User: The site on this target, a DUF6276 family protein from Halocatena marina, mixes greasy leucines with acidic and basic side chains. How does a nanobody cover the hydrophobic parts while accommodating the charges?

Target: MTCPDCDSPLVPFFVPTELREYAPDSQRTLAICTQCLSLHPTNQPELDAASDPAFDRISESFPTGEAAVPMALVLGLLKSLALNRSEIEHLLERVERAGADPLLVIDRVGRQGSTQPQWDAARRRHQLEQFLD

Starting nanobody: QVKLQQSGGGLVQPGGSLRLSCAASESLTSVYRMGWYRQAPGNQRELVATISLFGATNYADSVKGRFTISRDNAKNTVYLQMNNLEPGDTAVYYCNLVRRDRDGTEYDYWGQGTQVTVSS

Here is the predicted structure of the unmutated complex.
Amino acid sequence: MTCPDCDSPLVPFFVPTELREYAPDSQRTLAICTQCLSLHPTNQPELDAASDPAFDRISESFPTGEAAVPMALVLGLLKSLALNRSEIEHLLERVERAGADPLLVIDRVGRQGSTQPQWDAARRRHQLEQFLD
Amino acid sequence: QVKLQQSGGGLVQPGGSLRLSCAASESLTSVYRMGWYRQAPGNQRELVATISLFGATNYADSVKGRFTISRDNAKNTVYLQMNNLEPGDTAVYYCNLVRRDRDGTEYDYWGQGTQVTVSS
């Protein structure tokens, strides 16, 4: 399974019901590109809440547990921050509640040579900090 | 170097309310976590409440439903609203601010402490 935008591997994952209102088209299952971080619909009926997505293929320090899926969604939505502002704000709070630091993840993903996000990490970090103003 | 200036404590009767303030000398927009701790004589310092950068809060069980932490980034200030105070809430209250650098190293800053006394 490869990314239609850049041909890199995709990581499929289940979107918990409580997070679907923040996911593109309220999809039950998505895939995130390991390089460009774009989100794509996927048809994998075997995925469920017990599945353990291989997000370590994005970053070795990628959050685990309850922070993992909301963080993956944030990364995929950041290409259109203005359009997705409300979704990103709710997801960021969910990542914090689960004990992870979303700005640190954004910095680390932006610095790794294996990713080429469709957005600039330093600019997005700064814009997200301005949500607090 | 971040400096924290606390205010708002004092003496109050049981059932009363107080609002603690903690003003930071620098912007809160890069602060990983802010919080309030308290220490009664003879006890260890204990967590009261925290608030994270994007609004996630955590409370000690003993204060849930009575205390509310909040932040005002325009004023670089964090607040603790304390309602329905009990004698067991008597302590010195300390605000705490944690910065985290890009490598994940945490740097703690503490206010000077504010006495809260609940006595009939």

Expert: Burying nonpolar surface generally helps, but polar groups that lose their water need new partners. Every structure and binding outcome here comes from a prediction model, with nothing measured in an assay. Residues are numbered sequentially along each chain, without an antibody scheme, and each trial is compared with the baseline, the best design so far.

User: The first mutation is D101V in CDR3, where the binder's Asp101 only grazes the target's Leu104. What happens?

Expert: Predicted affinity is lower, and the variant cannot be placed reliably on the target. The aspartate may support the loop's shape, but its contacts leave the loss unexplained.

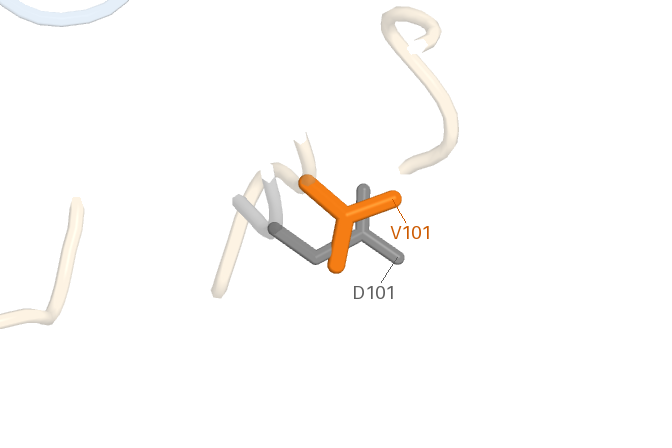
D101V is shown with no target residue near enough to draw; close-ups use gray for the old side chain, orange for the new and blue for the target. These views use one predicted model apiece and draw its polar contacts as dashes; the text goes by what most predictions agree on, which may be fewer bonds.

User: Val31 in CDR1 has no consistent contact with the target. What does V31F do?

Expert: It gives higher predicted affinity and becomes the baseline. Phe31 finds no consistent partner either, while the binder's Asn73 stops resting on the target's Leu132 and its Arg102 loses a backbone hydrogen bond to Arg111. These contacts do not explain the gain.

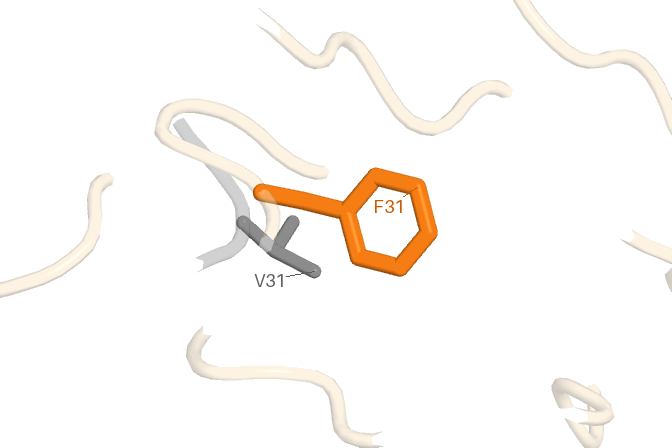
V31F is shown with no target residue close enough to draw.

User: The binder's Arg100, in CDR3, touches the target's Leu104 and forms a salt bridge with its Asp101. How about R100K?

Expert: Predicted affinity drops. Lysine keeps the charge but only brushes both residues, and the salt bridge disappears. Positive charge alone is evidently insufficient, so geometry probably matters.

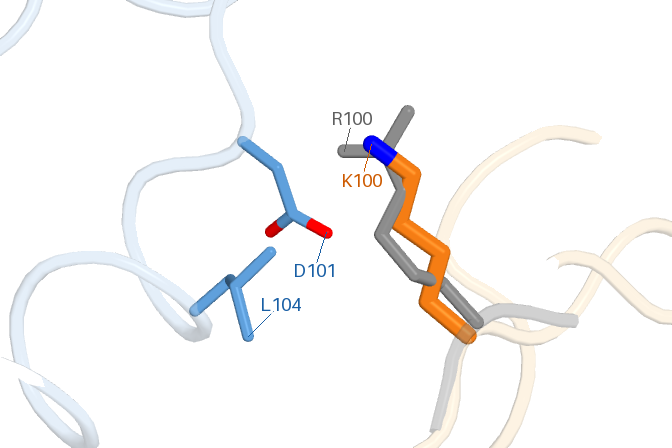
R100K is shown with the target's Asp101 and Leu104.

User: Ser52 in CDR2 lies against the target's Glu96. What comes of S52R?

Expert: Predicted affinity rises, and Arg52 joins Phe31 in the baseline. It keeps the Glu96 contact and adds a hydrogen bond to the backbone of the target's Ala100. Its reach likely helps, as may a positive charge among acidic neighbors.

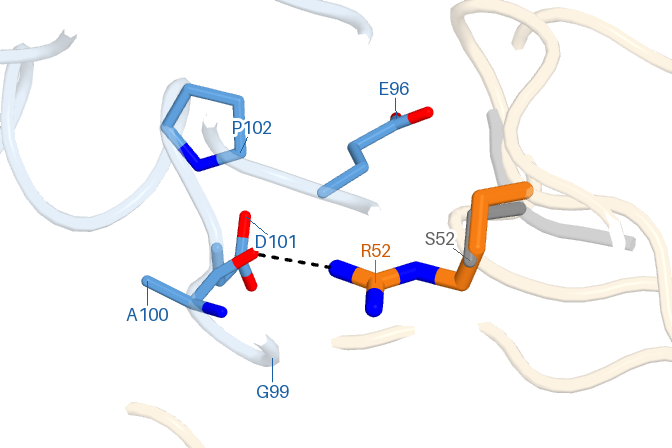
S52R is shown with the target's Glu96, Gly99, Ala100, Asp101 and Pro102.

User: Leu53 in CDR2 meets the target's Leu103 and Leu132 and has a backbone hydrogen bond to Glu96. And L53M?

Expert: Predicted affinity is about the same, so Leu53 stays. Methionine reproduces those contacts, though the binder's Arg100 no longer rests against the target's Asp101. Another nonpolar chain of similar size seems acceptable in this background.

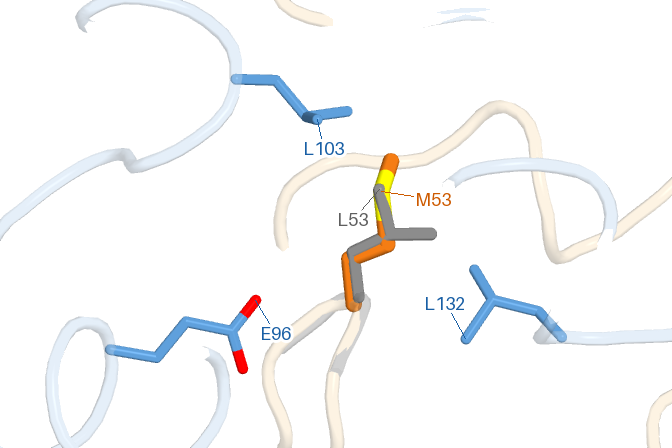
L53M is shown with the target's Glu96, Leu103 and Leu132.

User: Phe54 in CDR2 nestles among the target's Leu92, Glu96, Pro102, Leu103, Leu128 and Leu132, with a backbone hydrogen bond to Glu96. What does F54M do?

Expert: Predicted affinity is far lower. Methionine keeps the hydrogen bond but misses Pro102 and Leu128, and the binder's Leu53 loses Leu103. A slender, flexible chain probably cannot fill this pocket as a broad ring does.

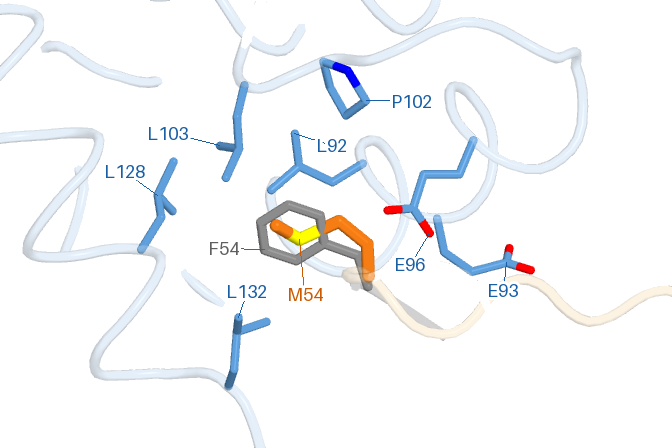
F54M is shown with the target's Leu92, Glu93, Glu96, Pro102, Leu103, Leu128 and Leu132.

User: And F54I, replacing the same ring with a branched side chain?

Expert: Predicted affinity falls sharply, and no dependable binding arrangement emerges. Isoleucine is hydrophobic but shorter and branched near the backbone, which suggests that the pocket selects for size and shape.

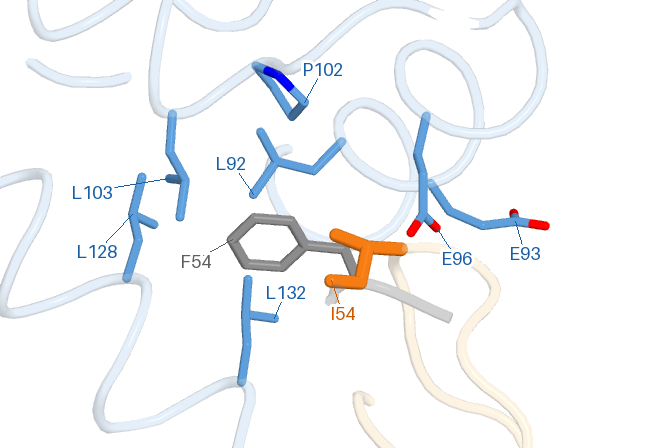
F54I is shown with the target's Leu92, Glu93, Glu96, Pro102, Leu103, Leu128 and Leu132.

User: The next trial pairs R52G with R102S. Arg52 contacts the target's Glu96 and Ala100, and CDR3's Arg102 has a backbone hydrogen bond to Arg111 again in this baseline. How do they fare?

Expert: The pair has lower predicted affinity. Gly52 hardly reaches Glu96, and Ser102 only skims the target's Leu104, Arg108 and Arg111. Both positions lose hydrogen bonds, so this trial cannot apportion the cost.

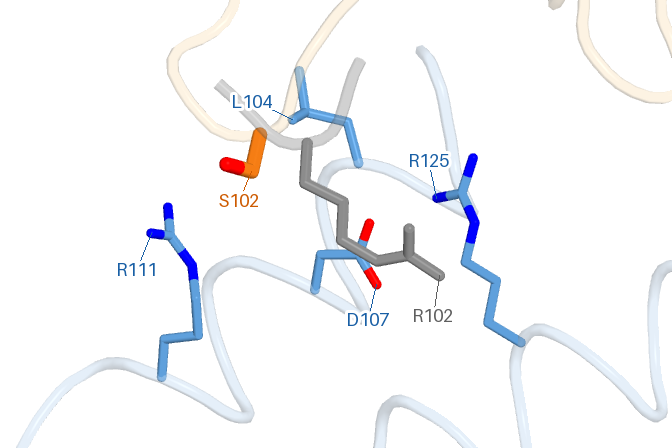
R102S is shown with the target's Leu104, Asp107, Arg111 and Arg125.

User: What about F54R, where the ring sits among the target's leucines and beside Glu96?

Expert: The result is much lower predicted affinity, with no trustworthy placement on the target. Despite the nearby glutamate, burying a charge in this largely nonpolar pocket is probably costly.

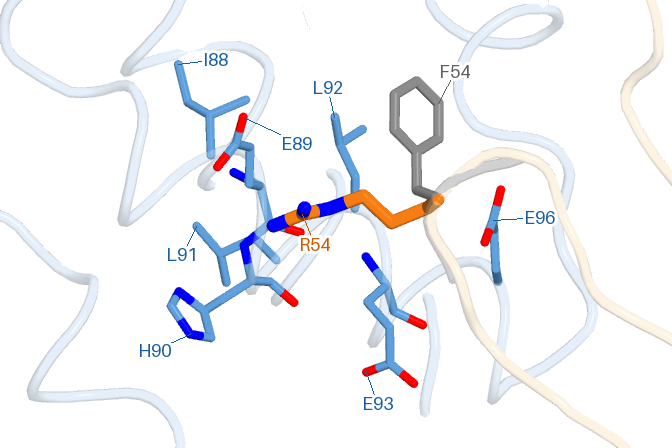
F54R, laid onto the earlier design's pose, is shown with the target's Ile88 through Glu93 and Glu96.

User: Now R52E with G104S. Arg52 contacts the target's Glu96 and Ala100, while CDR3's Gly104 grazes its Leu104. What follows?

Expert: Predicted affinity is far lower. Glu52 puts a negative charge against Glu96 and lacks the Ala100 bond, while Ser104 gains a hydrogen bond to the target's Arg108. The binder's Ala56 and Arg100 also lose their packing against Glu93 and Asp101, respectively. Repulsion is a plausible cause, though neither mutation is isolated.

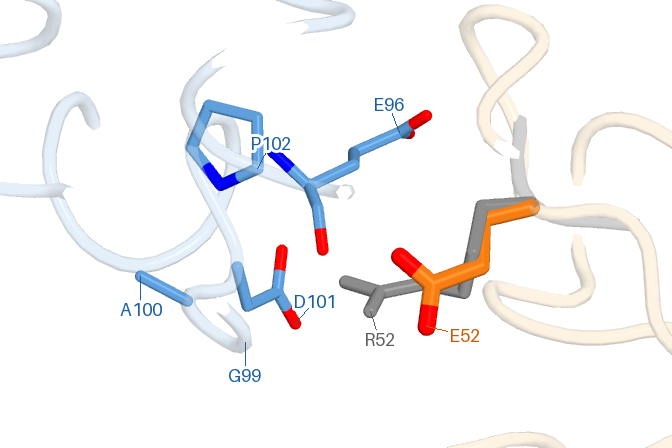
R52E is shown with the target's Glu96, Gly99, Ala100, Asp101 and Pro102.

User: Ala56 in CDR2 touches the target's Glu93, Glu96 and Arg97, with a backbone hydrogen bond to Glu96, and Arg102 has its bond to Arg111. What do A56P and R102Y do together?

Expert: They lower predicted affinity. Pro56 keeps the packing but has no backbone NH to donate, and the binder's Gly55 also loses its bond to Glu96. Tyr102 shifts to the target's Arg108, with packing and a backbone hydrogen bond. Elsewhere, the binder's Thr29 gains Glu129, Phe54 loses Leu128, and Arg100 stops resting on Asp101. Disrupted bonding around Glu96 may be responsible, but tyrosine could contribute.

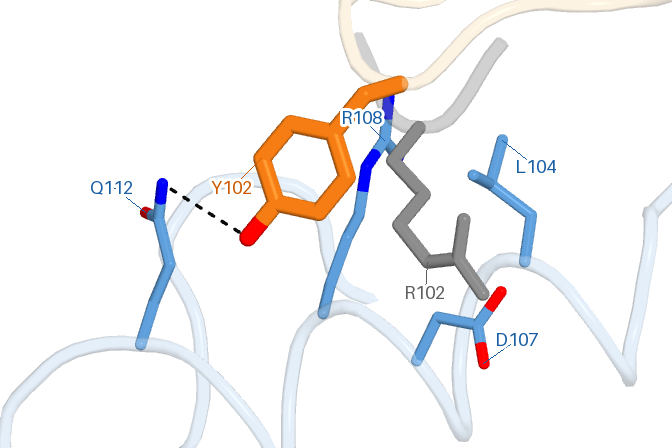
R102Y is shown with the target's Leu104, Asp107, Arg108 and Gln112, with the old binder laid onto the new pose.

User: What does R52G do alone, replacing the arginine beside the target's Glu96 and Ala100?

Expert: Predicted affinity is again lower. Glycine scarcely contacts Glu96, the Ala100 bond is gone, and the binder's Phe54 loses Leu128. Arginine may help seat the loop, and its removal could account for the earlier drop with R102S.

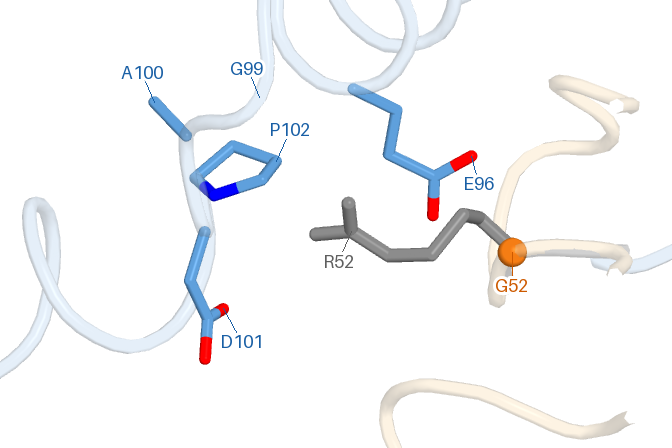
R52G is shown with the target's Glu96, Gly99, Ala100, Asp101 and Pro102.

User: Thr29 in CDR1 rests on the target's Leu132, and Arg100 has its salt bridge to the target's Asp101. What about T29K with R100N?

Expert: Predicted affinity is higher, and both mutations enter the baseline. Lys29 still meets Leu132, while Asn100 hydrogen-bonds to Asp101 and lies against Leu104. The binder's Arg52 gains the target's Gly99, and Ala56 loses Glu93. A compact, neutral donor can apparently replace the salt bridge, though either mutation could supply the gain.

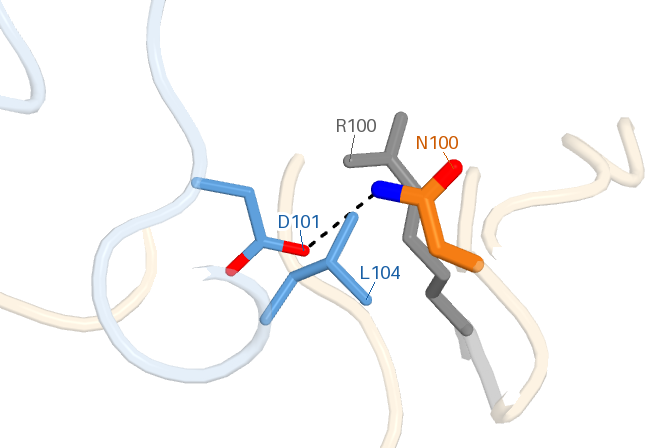
R100N is shown with the target's Asp101 and Leu104.

User: Leu53 still contacts the target's Glu96, Leu103 and Leu132. How does L53M fare on this baseline?

Expert: This time predicted affinity is lower. Methionine keeps the same partners, so the contacts offer no explanation. A mutation's effect can apparently depend on the surrounding sequence.

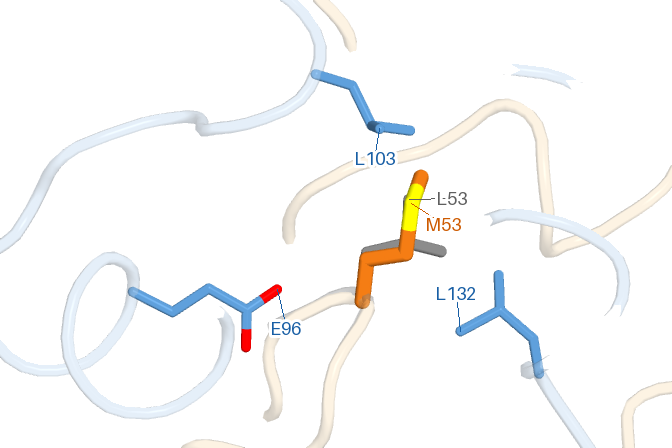
L53M is shown with the target's Glu96, Leu103 and Leu132.

User: Asn100 bonds to the target's Asp101 and touches Leu104, while Arg102 now lies against the like-charged Arg111. What happens with N100Y and R102P?

Expert: Predicted affinity drops steeply. Tyr100 keeps Leu104 but loses the hydrogen bond, and Pro102 scarcely reaches Arg111. The binder's Arg52 gains a salt bridge to Asp101, evidently without compensating. The lost bond, a proline-constrained loop or both could be responsible.

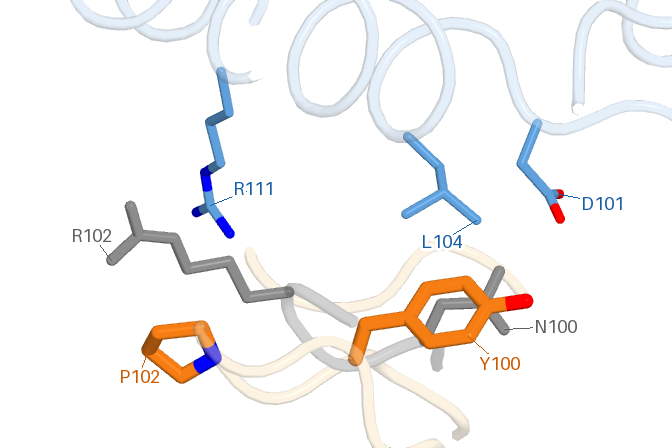
N100Y and R102P are shown with the target's Asp101, Leu104 and Arg111.

User: Next is L53M with G104E. Leu53 has its usual partners, and Gly104 lightly brushes the target's Leu104 and Arg108. What is the outcome?

Expert: Predicted affinity is lower. Met53 retains the contacts, and Glu104 rests on Leu104 and forms a salt bridge with Arg108, but the binder's Asn100 loses its bond to Asp101. Since L53M alone also lowers predicted affinity, the glutamate need not be the cause.

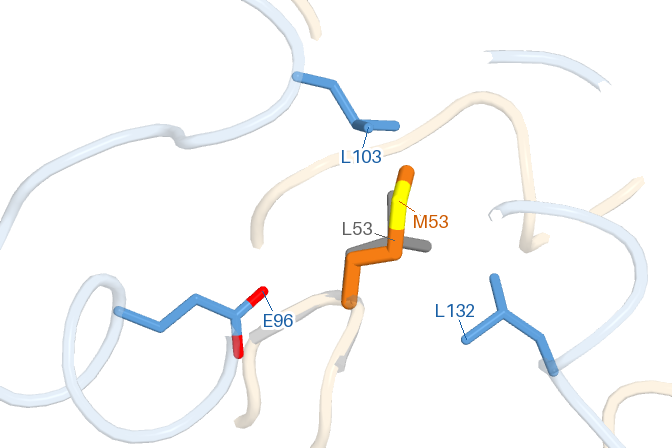
L53M is shown with the target's Glu96, Leu103 and Leu132.

User: And G104E alone, replacing that lightly engaged glycine?

Expert: Predicted affinity is essentially unchanged, so Gly104 stays. Glutamate lies against the target's Leu104 and forms salt bridges with Arg108 and Arg111. Shedding water and losing glycine's flexibility may offset those attractions.

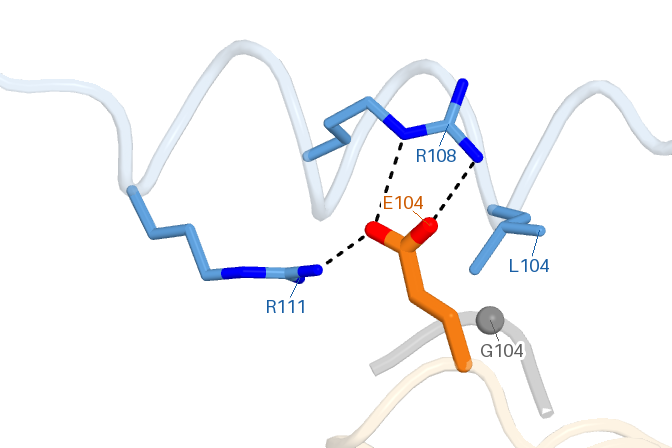
G104E is shown with the target's Leu104, Arg108 and Arg111.

User: What about L53M with Y107E? Leu53 sits against the target's leucines, while CDR3's Tyr107 has no lasting target contact.

Expert: Together they give far lower predicted affinity. Met53 keeps its partners and Glu107 finds none, while the binder's Phe54 loses Leu128 and Asn100 loses Leu104. The drop exceeds that of L53M alone, hinting that Tyr107 supports the binder's conformation, although Y107E is not tested separately.

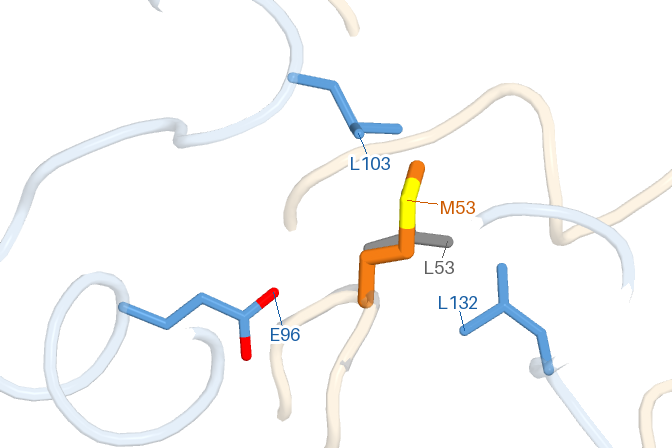
L53M is shown with the target's Glu96, Leu103 and Leu132.

User: Which design comes out best overall?

Expert: The one carrying T29K, V31F, S52R and R100N. Its predicted affinity is far higher than the starting nanobody's, and confidence in its modelled interface is moderate.

Final nanobody: QVKLQQSGGGLVQPGGSLRLSCAASESLKSFYRMGWYRQAPGNQRELVATIRLFGATNYADSVKGRFTISRDNAKNTVYLQMNNLEPGDTAVYYCNLVRNDRDGTEYDYWGQGTQVTVSS

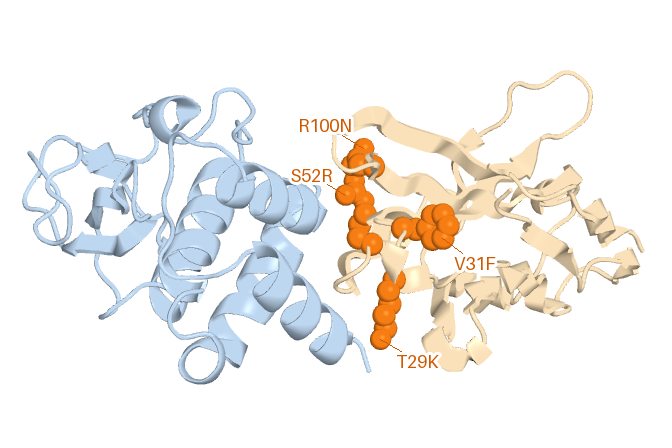
The final complex is shown with the target in pale blue, the binder in pale orange and the side chains that differ from the start as orange spheres.

User: What does this target want from a binder?

Expert: The predictions favor an interface centered on CDR2. Phe54 fills the pocket lined by the target's Leu92, Pro102, Leu103, Leu128 and Leu132, with leucine the safer choice at binder position 53. The backbone of binder residues 53 to 56 hydrogen-bonds to Glu96, and the long, positive Arg52 reaches the target's Ala100 backbone.

In CDR3, they favor a well-placed hydrogen-bond donor at position 100 for the target's Asp101: asparagine, alongside Lys29, or otherwise arginine. They also favor Phe31 and keeping the binder's Asp101 and probably Tyr107, for reasons the contacts do not reveal.

They argue against methionine, isoleucine or arginine at 54, glycine at 52 and lysine at 100. Glutamate at 52, tyrosine at 100 and proline at 56 or 102 are suspect, though seen only in paired mutations. Salt bridges from position 104 to the target's arginines bring no predicted gain, so filling the pocket and preserving the hydrogen bonds around Glu96 come first.